Interviewer: The target is a DUF2299 domain-containing protein from unclassified Theionarchaea, possibly just one domain of it. Its sequence: MSSQLEKKVEELCLGEGITLRKVHNAMANFQLNLQFPTPQSNINVFQPKGKDDMIVIGAVIEIAQPHRQSLRALDTKRREEFIWNLRIALAKGSVEFELRHPDNVLEFVRVHKFLYEDGFSKNAFMNALFDVNRSKLLVIWSIQKEFGISPSRAPEEGASMYR

The starting design is a 91-residue minibinder: MSLEEILARLEEHLVEAKAEYDREGSGDRSPAFALEAVREVRELVAIDASDRELRLGRKRFRRHMDHIWVRFALEGGNEELVEVYVEFLEQ

Backbone model:
């Protein structure tokens, strides 16, 4: 069953022109790194060991050090407001997420969706990719809105820093 | 290890995971929910509950662990918790 889901994802990606590569992960039955929607943006598709009836479509955004320093320079009230505004914005979406912000300085955002075998389709898979990507853009745009575009950051670089 | 020993180890690690999430300022309640759920499974084991009751309790626990597991798979995590949880899944 798990090999069938991997093949289905690979066939979908081929048909949609989505570049993928296999990633070794001892904690997964399989892991694929997809370039979506552009070569500079990565989304992972994997099946955790022991969870043969589903896949996870997800991404991690690491907040770059210059932006962390900008956040740290805000007063406490503004840091709290930024975190809450982002939390509420993500909660209105369709992804599962985690914000990690020691002392209200945002460091990481994880976004993901589960897609169960009995609901797998081209429609469900592609919509999950769009949902994850829009959630990544929400995070990136929230940072850019607050601090502008970092002079040292290439587009999408923060979204692909994890691998 | 027996199921009871595995569950005891899971509870210990989930207490620590909850504390870690709290320190990180995470709003993800998954460790707290998983901790409550593993305690329920331990109680079912202790009262010698039916196979059906135990299976349902284990499923509820696994549901909460799914979110924690995603983090571990994407970012790495507590290796010992991962190892014990994989052993639990093989039971």
């Amino acid at each position: 069953m798990s090999s069938q889901l991997e093949k289905k994802v690979e066939e979908l990606c081929l048909g949609e022109g989505i570049t993928l590569r296999k990633v070794h992960n001892a904690m997964a039955n399989f892991q694929l790194n997809l370039q979506f929607p552009t070569p500079q943006s990565n989304i992972n598709v994997f099946q955790p060991k022991g969870k043969d009836d589903m896949i996870v479509i997800g991404a991690v955004i690491e907040i770059a050090q210059p932006h962390r320093q900008s956040l740290r320079a805000l007063d406490t009230k503004r840091r709290e407001e930024f975190i809450w505004n982002l939390r509420i914005a993500l909660a209105k979406g369709s992804v599962e997420f985690e914000l990690r912000h020691p002392d209200n300085v945002l460091e990481f955002v994880r976004v993901h969706k589960f897609l169960y075998e009995d609901g797998f389709s081209k429609n469900a898979f592609m919509n999950a990719l769009f949902d994850v990507n829009r959630s990544k853009l929400l995070v990136i745009w929230s940072i850019q809105k607050e601090f502008g575009i970092s002079p040292s950051r290439a587009p999408e670089e923060g979204a692909s820093m994890y691998r | 290890m027996s199921l009871e020993e595995i569950l005891a180890r899971l509870e210990e690690h989930l207490v620590e995971a909850k504390a870690e999430y709290d320190r990180e300022g995470s709003g993800d309640r998954s460790p707290a929910f998983a901790l409550e759920a593993v305690r329920e499974v331990r109680e079912l084991v202790a009262i010698d509950a039916s196979d059906r009751e135990l299976r349902l309790g284990r499923k509820r626990f696994r549901r909460h662990m799914d979110h924690i597991w995603v983090r571990f798979a994407l970012e790495g995590g507590n290796e010992e918790l991962v190892e014990v949880y994989v052993e639990f899944l093989e039971q």

Where does it sit?

Designer: Mostly on the target's strands, where a hydrophobic patch of F46, V56 and F114 lies near charged E98, R100 and R110. Target loops add K51 and H101. The binder mainly uses helix 3 and the loop after helix 1. All the complexes here are modelled, and the outcomes are predictions rather than measurements.

Interviewer: Does the binder's G27Y mutant hold the target as well as the start?

Designer: No, it is predicted to hold less well. This loop glycine only grazes target L99. Tyrosine cannot be placed reliably, so contacts don't explain the loss.

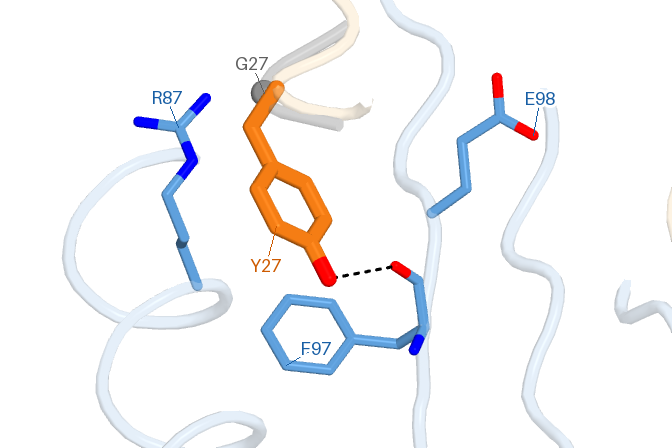
G27Y near target R87, F97 and E98, with the old side chain gray, the new one orange and target residues blue. Only one of the repeated predictions is pictured each time, with dashes for its possible hydrogen bonds; the discussion ignores those that don't recur across predictions.

Interviewer: How does binding shift, if at all, with G27T?

Designer: Predicted binding rises sharply, making this the current lead. Threonine rests against target R87, L99 and H101, and hydrogen-bonds to L99's backbone through both its backbone and its hydroxyl. That probably fastens the loop to the target strand.

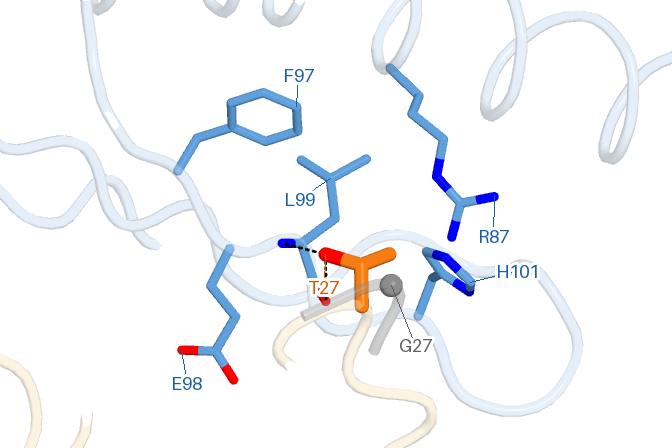
G27T beside target R87, L99 and H101.

Interviewer: Would the R62E mutant bind the target better or worse than the current lead?

Designer: Better, in the prediction, and it is kept. On helix 3, arginine puts a positive charge near target K51. Glutamate replaces that likely repulsion with a salt bridge.

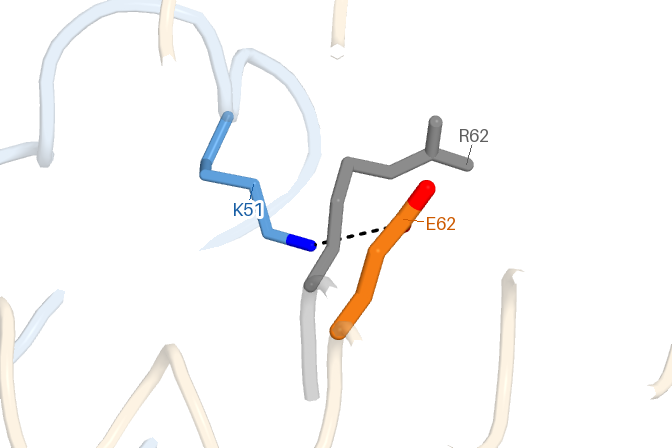
R62E beside target K51.

Interviewer: Is W69L expected to keep, gain or lose binding?

Designer: It is expected to gain, and joins the current lead. This helix 3 tryptophan touches target M27, P48 and K49 and hydrogen-bonds to M27's backbone. Leucine lies against P48 and K51, while binder E79 now meets M27. Less bulk may let the helix settle beside these loops.

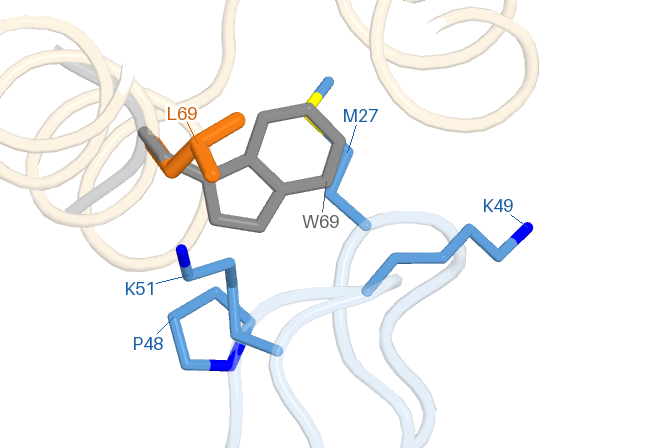
W69L among target M27, P48, K49 and K51.

Interviewer: Does V70L strengthen the hold?

Designer: No, predicted binding gets much weaker. From helix 3, valine nestles among target F46, V56, H112 and F114. Leucine trades F114 for R110, and binder S26, D66 and H67 lose packing. The longer side chain probably crowds a tight space.

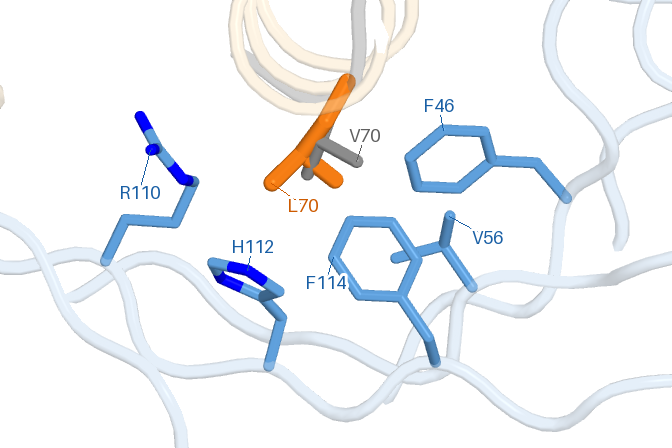
V70L among target F46, V56, R110, H112 and F114.

Interviewer: Does the T27S mutant hold on as well as the current lead?

Designer: Yes, about as well in the model, so threonine stays. Serine gives up target R87 and H101 but keeps the hydrogen bonds to L99, suggesting that these matter more than threonine's methyl group.

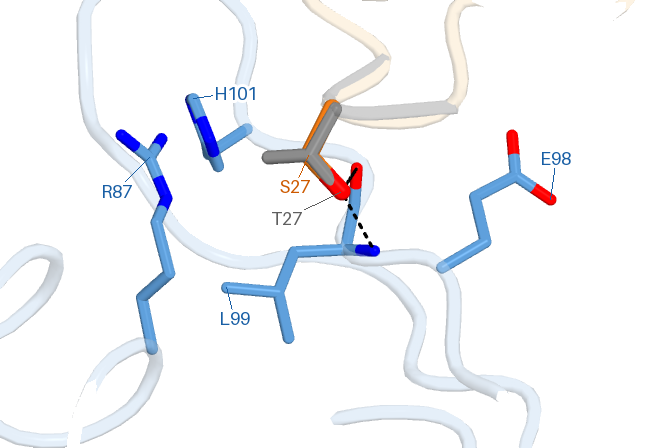
T27S beside target R87, L99 and H101.

Interviewer: Does binding shift with L69A?

Designer: Predicted binding hardly moves, and leucine stays. Alanine loses target P48 and K51, while binder D66 and L89 pick up packing against K51. The earlier gain here therefore seems to come from removing tryptophan more than from adding leucine.

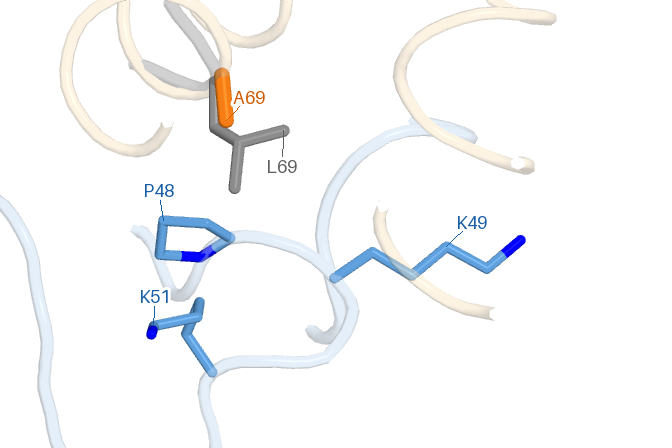
L69A near target P48, K49 and K51.

Interviewer: Would the E24W mutant bind better or worse?

Designer: Far worse, by prediction. This helix 1 glutamate leans on target R100 and forms a backbone hydrogen bond with H101. Tryptophan keeps only the R100 contact, and binder R71 loses both its salt bridge to target E98 and its packing against R100. The large ring may disturb that network.

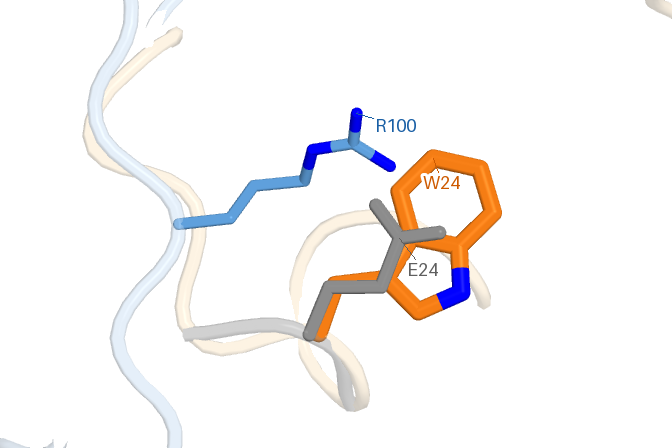
E24W beside target R100.

Interviewer: Should V70T keep, gain or lose binding?

Designer: It is expected to keep it, and valine stays. Threonine has nearly valine's branched shape and still meets target F46, V56 and H112. It loses F114, so that contact appears dispensable.

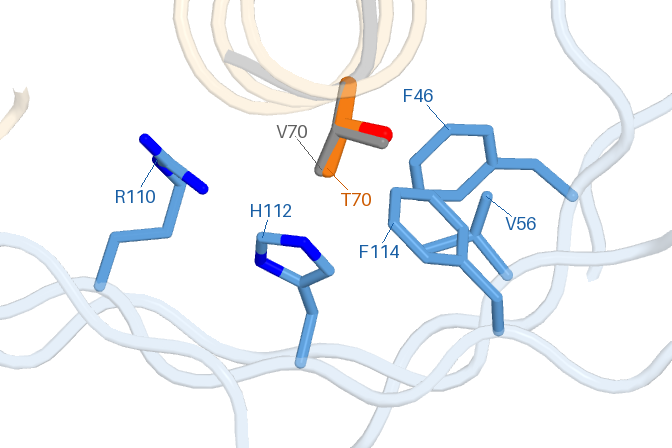
V70T among target F46, V56, H112 and F114.

Interviewer: Does H67Y tighten the grip?

Designer: No, computed binding stays roughly where it is. This helix 3 histidine lies against target E96 and F114. Tyrosine adds a hydrogen bond to E96 and touches H112, but losses elsewhere, including binder E75's salt bridge to target R110, may offset that.

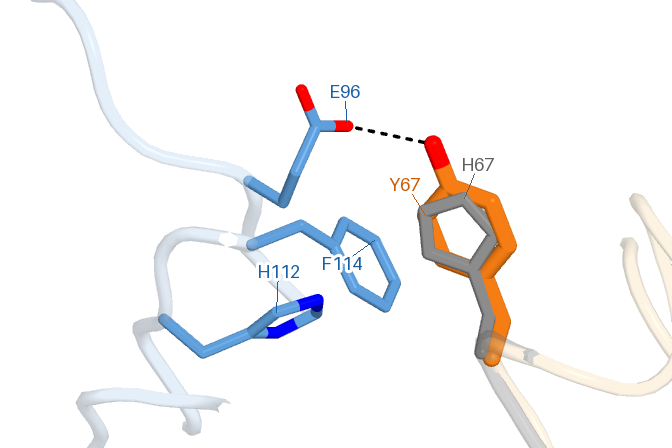
H67Y beside target E96, H112 and F114.

Interviewer: Does the D66L mutant hold on as well as before?

Designer: No, its predicted hold is weaker. This helix 3 aspartate forms a salt bridge with target K51 and touches M54 and F114. Leucine reaches the same residues but cannot pair with the charge, a likely cause of the drop. Binder L69 also loses its target contacts.

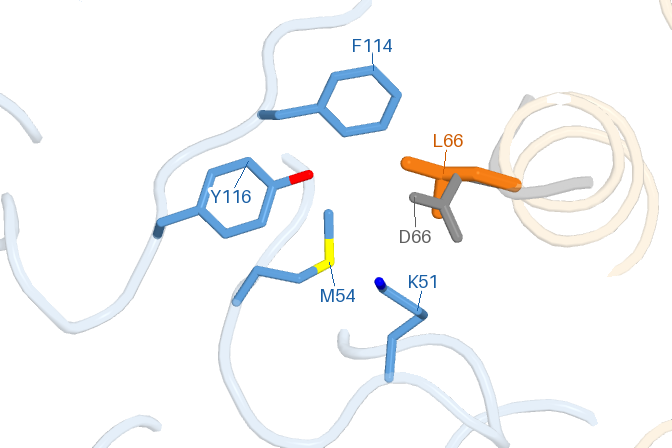
D66L among target K51, M54 and F114.

Interviewer: Which way, if any, does E24Q move binding?

Designer: Neither way, in the model. Glutamine keeps the packing against target R100 and the backbone bond to H101. Removing a negative charge near target E98 brings no evident benefit, so shape seems to count more than charge here.

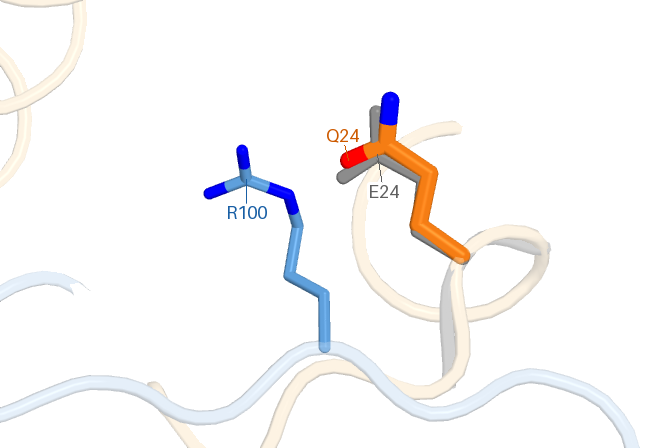
E24Q beside target R100.

Interviewer: Would V70F bind better or worse than the current lead?

Designer: Far worse, according to the prediction. Like leucine, phenylalanine keeps target F46, V56 and H112 and swaps F114 for R110. Being hydrophobic apparently cannot make up for being too large.

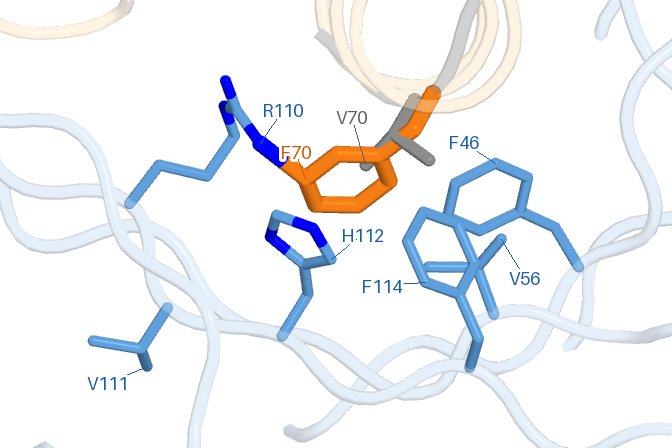
V70F among target F46, V56, R110, H112 and F114.

Interviewer: Is G25S likely to keep, gain or lose binding?

Designer: It is predicted to keep it. This loop glycine hydrogen-bonds to both the backbone and the side chain of target H101. Serine loses the backbone-to-backbone bond but rests against H101, which binder T27 no longer touches. The changes may roughly cancel.

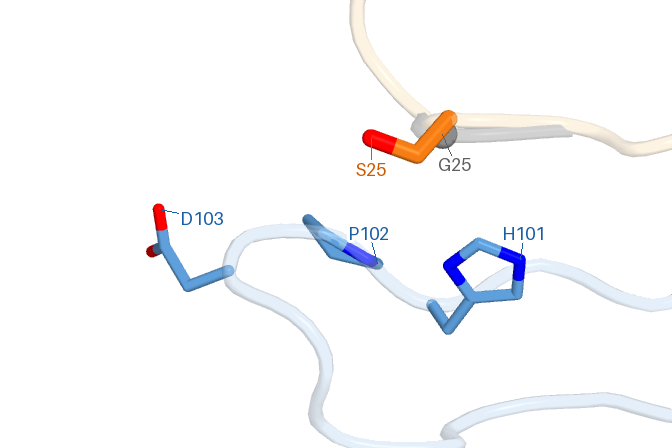
G25S near target H101, P102 and D103.

Interviewer: Does V70D strengthen binding?

Designer: No, modelled binding falls steeply. Aspartate retains target V56 and F114 but loses F46 and H112. Since polar, neutral threonine is tolerated, the likely problem is burying a charge in a hydrophobic patch.

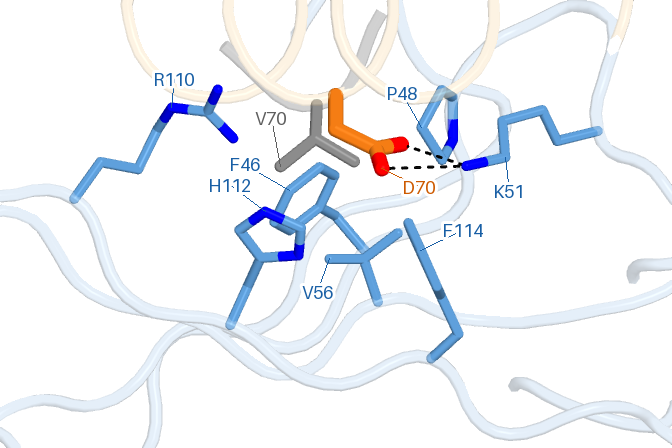
V70D among target F46, V56, H112 and F114.

Interviewer: Does the H67N mutant hold on as well as the current lead?

Designer: Yes, its predicted hold is about the same. Asparagine exchanges packing against target E96 and F114 for a hydrogen bond to H112. Together with tyrosine, that suggests a tolerant position.

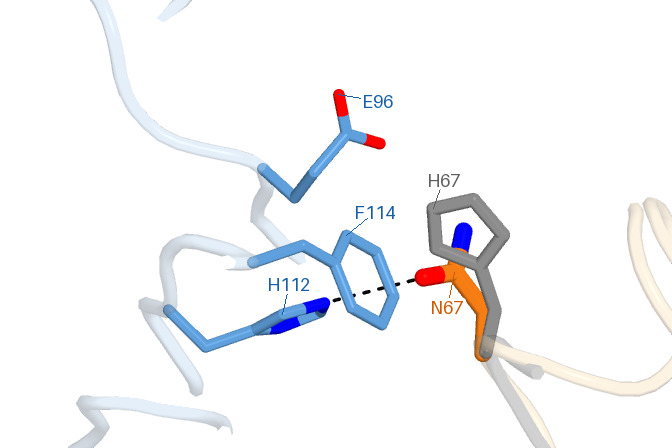
H67N beside target E96, H112 and F114.

Interviewer: Which design comes out best overall?

Designer: G27T/R62E/W69L, which is predicted to bind far better than the start and has a confidently modelled interface. Its sequence: MSLEEILARLEEHLVEAKAEYDREGSTDRSPAFALEAVREVRELVAIDASDRELRLGRKRFERHMDHILVRFALEGGNEELVEVYVEFLEQ

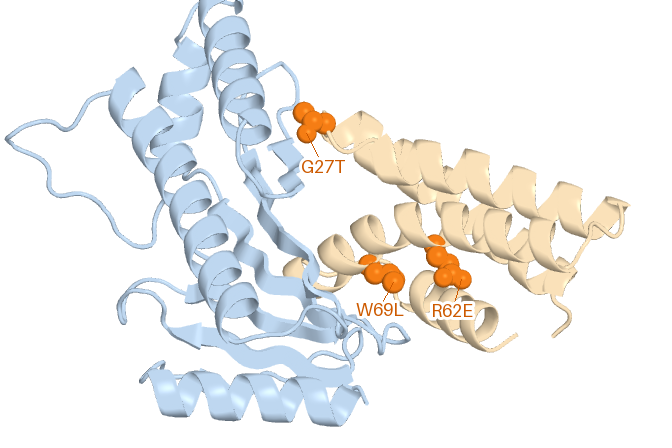
The final complex, with the target pale blue, the binder pale orange and the G27T/R62E/W69L side chains as orange spheres.

Interviewer: What does this target want from a binder?

Designer: The predictions favor a loop that hydrogen-bonds along the backbone of target L99 and H101. That calls for a small hydroxyl side chain, threonine or serine, at binder position 27, with glutamate or glutamine at 24. On helix 3, they favor acidic residues at 62 and 66 facing target K51, leucine or alanine at 69, and compact, branched valine or threonine at 70. Binder R71, L74 and E75 also contact the target's strands, though no mutant tests them, while positions 25 and 67 accept the substitutions tried.

The predictions argue against tyrosine at 27, tryptophan at 24 or 69, a positive charge at 62 and giving up the salt bridge at 66. At 70, they strongly disfavor both extra bulk and a negative charge.